# Redesigning a nanobody against a SUKH-3 immunity protein

The target was a SUKH-3 immunity protein from an Actinomycetes toxin-antitoxin system, possibly a single domain of it.

Target sequence: MNSTMTLSDLTALSGLEVFDYLDTEMSIPVVDGLQAQGDLLVTPADILPMVTSYPNTRPEPVSRAGIELLRSAAGGNPHSLVSEAGHCMWMAHVIDPRGLALGILDTDVVAYLIHPEHGATGIAPGRYVIGRQQEFDMTVRRTPPAWTTSDSLWGSGRLVAD

The binder was a nanobody, whose three variable loops are called CDR1, CDR2 and CDR3.

Starting nanobody: QVQLQESGGGLVQAGGSLRLSCAVSGSSNYLDYTDWYRQAPGKQRELVASLDSFGSTNYADSVKGRFTITRDNAKNTVYLQMNSLKPEDTAVYYCHATFINLDEPDEDEEYWGQGTQVTVSS

Residues are numbered sequentially along each chain, not by an antibody scheme. The site on the target combined loops (Ser53 to Pro61, Gly86 and His87) with strand residues, including Met89, Met91, Ile104, Asp106 and Arg127. Every complex described here was modeled, and every binding outcome is a prediction drawn from those models, not a measurement.

Each candidate was built on the current lead, the best design up to that point, and compared with it. Substitutions always refer to the nanobody.

## Asp103 to Glu

The first candidate lengthened an acidic side chain in CDR3. The starting nanobody could not be placed reliably on the target, so Asp103 had no known partners.

The variant was predicted to perform better than the start and became the current lead. Glu103 made no consistent contact with the target, so the contacts do not explain the gain.

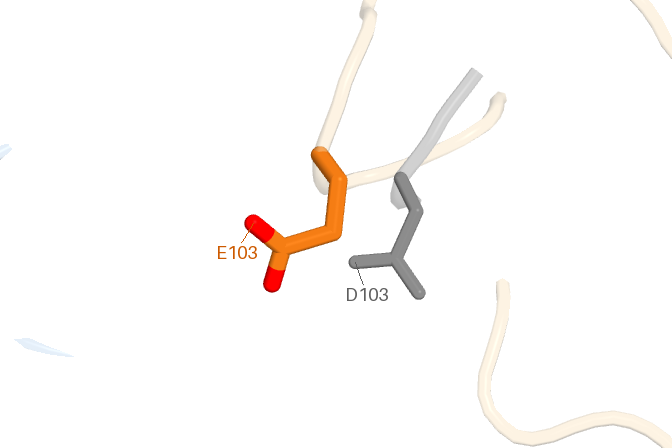
Asp103 to Glu, with the old side chain in gray and the new in orange; target residues, blue in these close-ups, are too distant to appear here. Here and below, any dashes link polar atoms that lie close in one sampled model; the discussion ignores those that don't recur across predictions.

## Tyr30 to Trp and Asp108 to Ser

Tyr30 in CDR1 rested against target His87 and Met89, while Asp108 in CDR3 formed a salt bridge with target Arg58.

The model expected binding to fall sharply and found no dependable placement. The larger ring may have crowded the site, and serine cannot form a salt bridge, but the two effects could not be separated.

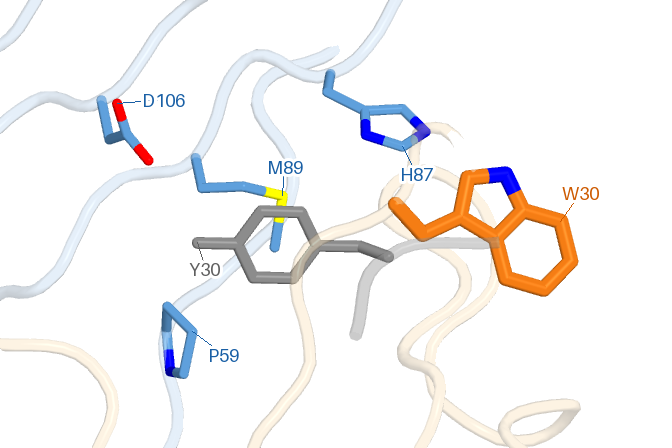
Tyr30 to Trp, overlaid on the earlier design's pose, with target Pro59, His87, Met89 and Asp106.

## Leu102 to Phe and Pro105 to Tyr

In CDR3, Leu102 lay against target Pro61 and His87. Pro105 also touched that proline, and its backbone hydrogen-bonded to target Arg58.

This form was predicted to do far worse than the current lead, and its position became uncertain. Two aromatic rings may have been too bulky, or the loop may have needed proline's rigidity; either substitution could have been responsible.

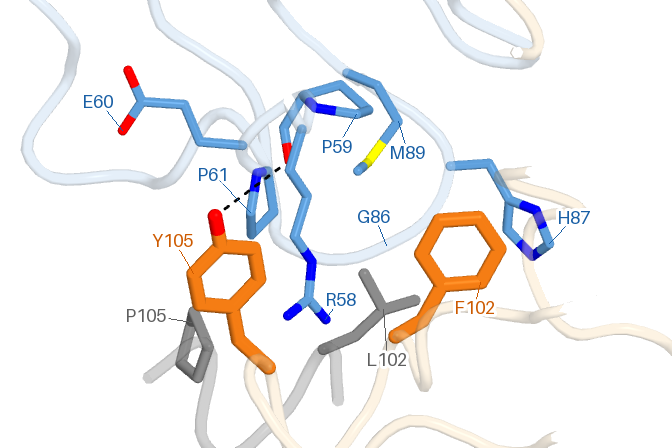
Leu102 to Phe and Pro105 to Tyr, near target Arg58, Pro61 and His87.

## Asp52 to Leu

Asp52 in CDR2 made a hydrogen bond to target Ser53.

With leucine here, predicted engagement was severely impaired, and no convincing complex emerged. Leucine is close to aspartate in size but its side chain cannot hydrogen-bond, which suggests that this position needed polarity.

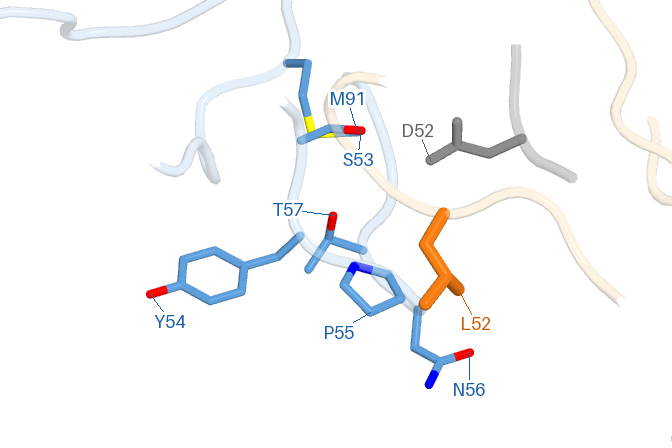
Asp52 to Leu, overlaid on the earlier design's pose, with target Ser53, Pro55 and Asn56.

## Phe54 to Ile

Phe54 in CDR2 nestled among target Pro59, Met89, Met91, Ile104 and Asp106, a largely hydrophobic patch.

The isoleucine variant performed far worse than the current lead in the prediction and could not be positioned reliably. Hydrophobicity alone was apparently insufficient: a branched side chain probably could not cover the patch as a flat ring did.

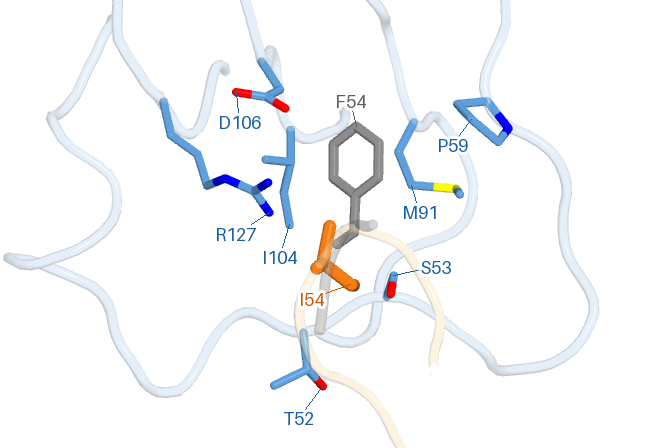
Phe54 to Ile, overlaid on the earlier design's pose, with target Pro59, Met91, Ile104 and Asp106.

## Phe54 to Tyr

This candidate kept the ring that sat on the same patch and added a hydroxyl at its tip.

The model expected binding to drop steeply, and the placement was again doubtful. The hydroxyl may have lacked room, or been buried without a good hydrogen-bonding partner.

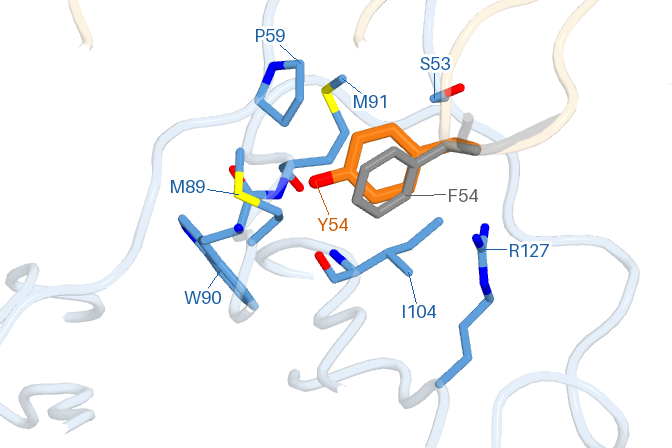
Phe54 to Tyr, overlaid on the earlier design's pose, with target Pro59, Met89, Met91 and Ile104.

## Ile100 to Arg

Ile100 in CDR3 fitted against target Arg58, Pro59, Pro61 and Met89.

The arginine form was predicted to fare far worse than the current lead, with no settled binding position. A long, positive side chain probably suited neither the nonpolar surface nor the neighboring target arginine.

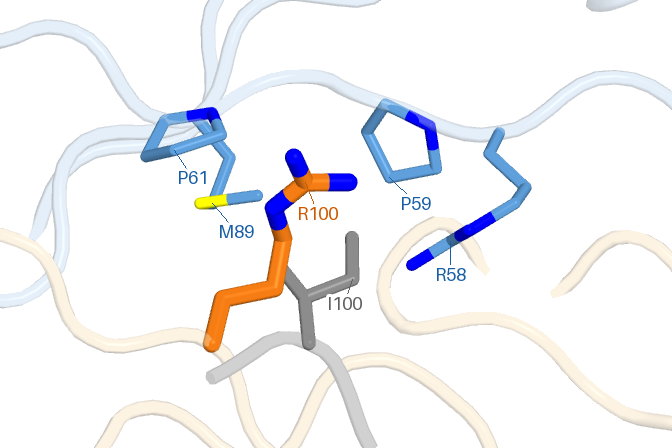
Ile100 to Arg, with target Arg58, Pro59, Pro61 and Met89.

## Asp52 to Trp

Here the aspartate that hydrogen-bonded to target Ser53 gave way to the largest aromatic side chain.

Once the binder took on tryptophan, its modeled engagement was badly weakened and no trustworthy arrangement remained. As with leucine, losing the carboxylate was a plausible cause, perhaps compounded by bulk.

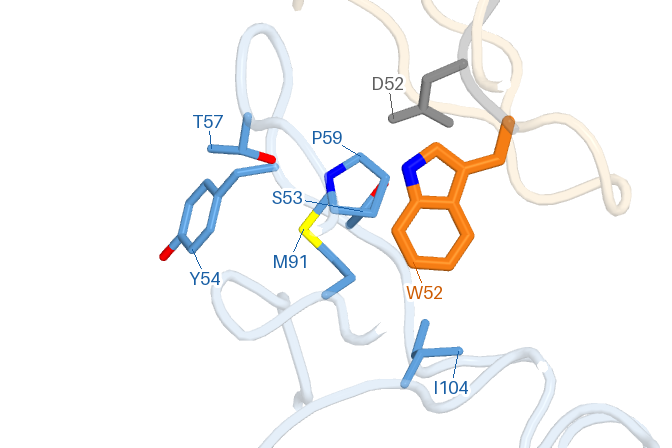
Asp52 to Trp, with target Ser53, Tyr54, Thr57 and Pro59.

## Asp52 to Glu

This substitution moved the carboxylate that bonded to target Ser53 one carbon farther from the backbone.

The variant was predicted to outperform the current lead and replaced it. Glu52 exchanged the old bond for one to the backbone of target Asn56 and leaned on target Pro55. The extra reach probably let it fit this loop better while keeping its charge.

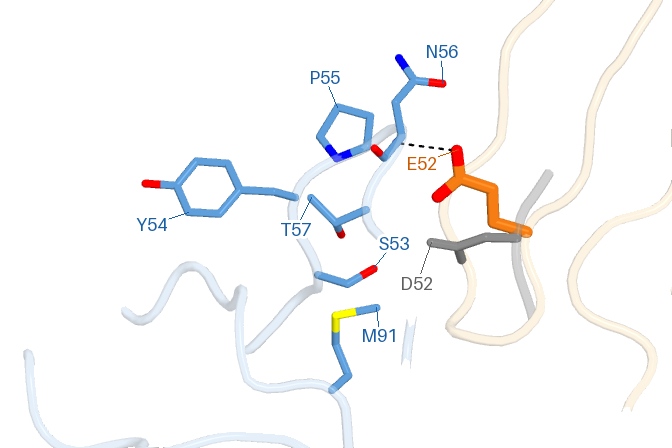
Asp52 to Glu, with target Ser53, Pro55 and Asn56.

## Tyr30 to Ile

Tyr30, still lying against target His87 and Met89, was now changed on its own.

The model expected a large fall in binding and could not place the nanobody with assurance. Isoleucine probably covered these residues less well than tyrosine's ring. The earlier tryptophan candidate hinted that not just any ring would do, although its second substitution left that uncertain.

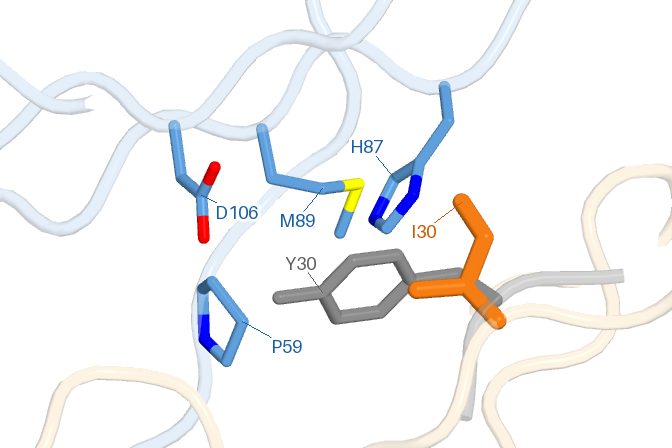
Tyr30 to Ile, with target Pro59, His87, Met89 and Asp106.

## Asp32 to Tyr and Glu104 to Asp

Asp32 in CDR1 touched target Pro59, whereas Glu104 in CDR3 had no lasting partner on the target.

This form was predicted to perform on a par with the current lead and was not carried forward. Tyr32 lay against target Arg58 and Pro59 and hydrogen-bonded to the backbone of target Thr57, while Asp104 stayed unengaged. The nanobody's Tyr30 and Tyr33 gained hydrogen bonds to target Asp106 and Asn56, respectively. However, Glu52 lost contact with target Pro55, and Ile100 with target Pro61, so gains and losses may have canceled.

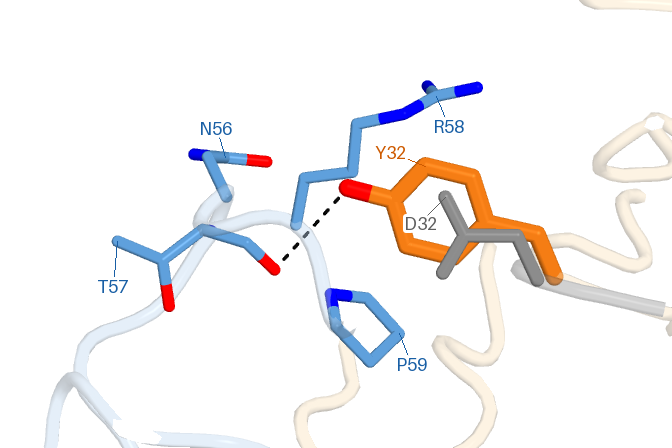
Asp32 to Tyr, with target Asn56, Thr57, Arg58 and Pro59.

## Phe54 to Val

Valine, a small branched residue, replaced the ring that covered the patch around target Met89, Met91 and Ile104.

Predicted engagement was greatly impaired, leaving no credible placement. Together with isoleucine and tyrosine, this suggested that the patch required both the shape and the nonpolar tip of phenylalanine.

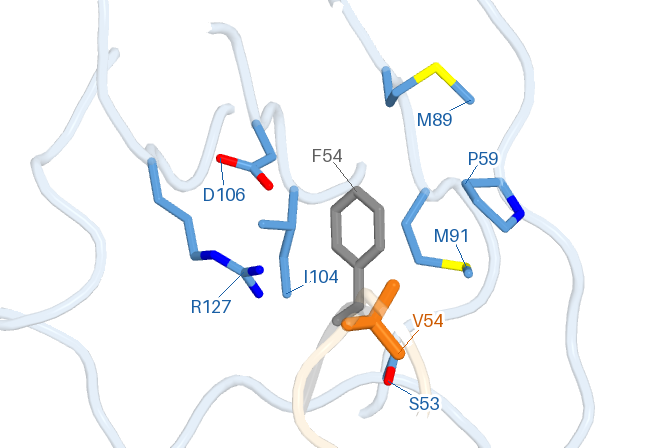
Phe54 to Val, overlaid on the earlier design's pose, with target Pro59, Met89, Met91 and Ile104.

## Asp106 to Ser

The nanobody's Asp106, in CDR3, only grazed target Arg58.

The serine variant performed about as well as the current lead in the model and was not adopted. Ser106 brushed the same arginine, so the negative charge seemed to contribute little.

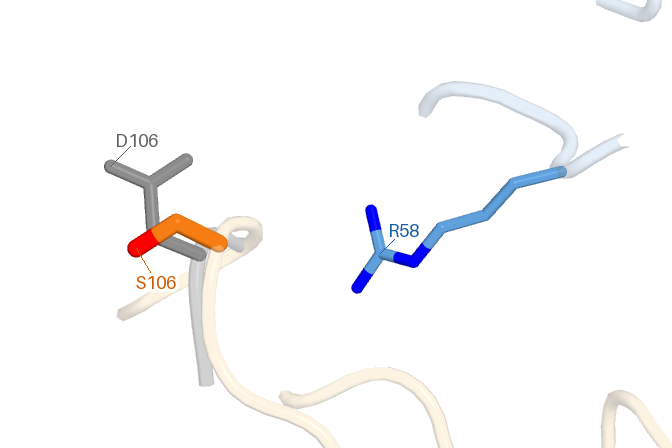
Asp106 to Ser beside target Arg58, with the earlier binder overlaid on the new pose.

## Tyr33 to Arg and Ser56 to Ala

Tyr33 in CDR1 had no regular contact with the target. Ser56 in CDR2 touched target Pro55 and hydrogen-bonded to target Ser53, including its backbone.

The model expected binding to rise, and this candidate became the current lead. Arg33 hydrogen-bonded to target Asn56. Ala56 kept the proline contact but lost serine's hydrogen bonds, while the backbone of the nanobody's Phe54 gained one to target Ser53. Arginine's reach or a closer fit of CDR2 may have helped, but neither substitution was tested alone.

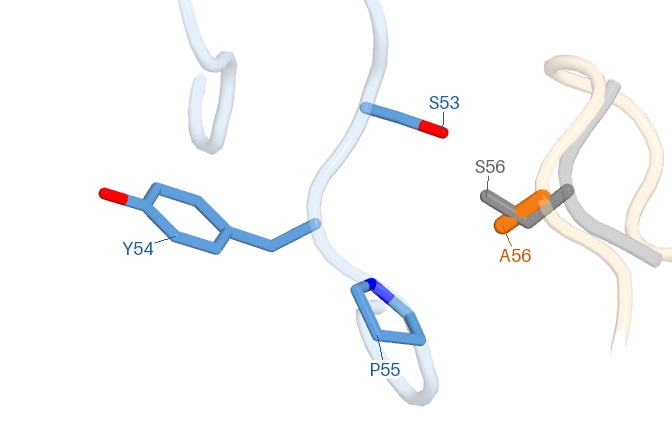
Ser56 to Ala, with target Ser53, Tyr54 and Pro55.

## Asp106 to Glu

The nanobody's Asp106, at the fringe of target Arg58, was lengthened with its charge intact.

The glutamate form was predicted to match the current lead, which stayed in place. Glu106 still only skimmed the arginine. As with serine, the position appeared too peripheral to matter much.

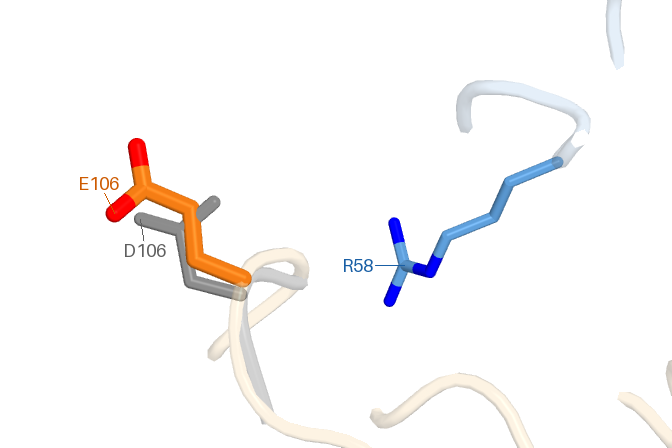
Asp106 to Glu, beside target Arg58.

## Glu52 to Lys

This substitution reversed the charge of Glu52, which rested on target Pro55 and bonded to the backbone of target Asn56.

With lysine, engagement was predicted to be impaired, and the candidate was set aside. Lys52 bonded to the backbone of target Thr57 instead. Arg33 lost its bond to target Asn56, and Ile100 its contact with target Pro61. Lysine's polarity may have preserved a pose where leucine and tryptophan could not, while its positive charge perhaps disturbed Arg33.

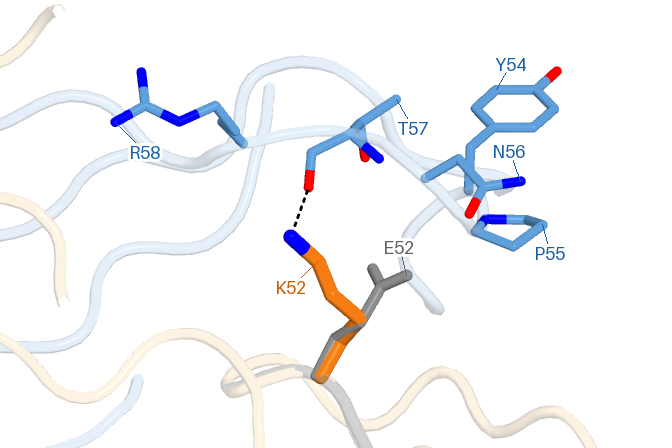
Glu52 to Lys, with target Pro55, Asn56, Thr57 and Arg58.

## The resulting design

The best design overall carried Tyr33 to Arg, Asp52 to Glu, Ser56 to Ala and Asp103 to Glu. It was predicted to bind far better than the start, although its modeled interface was only moderately confident.

Final nanobody: QVQLQESGGGLVQAGGSLRLSCAVSGSSNYLDRTDWYRQAPGKQRELVASLESFGATNYADSVKGRFTITRDNAKNTVYLQMNSLKPEDTAVYYCHATFINLEEPDEDEEYWGQGTQVTVSS

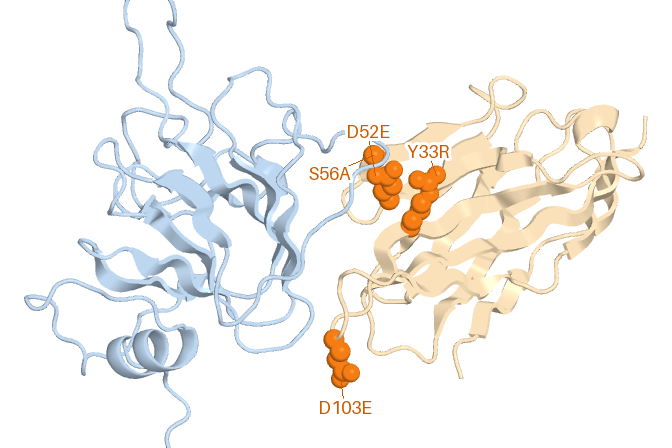
The whole final complex, with the target in pale blue, the nanobody in pale orange and the side chains that differ from the start as orange spheres.

## What this target wants from a binder

The predictions favored a closely fitted hydrophobic center: Phe54 on the patch around target Met89, Met91 and Ile104, Ile100 against target Pro59 and Pro61, and Tyr30 against target His87 and Met89. Leu102, Pro105 and the salt bridge from Asp108 to target Arg58 also seemed worth keeping, though they were changed only in pairs.

Along the target loop from Ser53 to Asn56, the models preferred an acidic residue at nanobody position 52, ideally glutamate, and the combination of Arg33 with Ala56. Glu103 was favored for reasons the contacts did not reveal, while nanobody position 106 tolerated aspartate, glutamate or serine.

The predictions argued against aliphatic side chains at nanobody positions 30 and 54, a hydroxyl on the Phe54 ring, arginine at 100, and hydrophobic or positive residues at 52.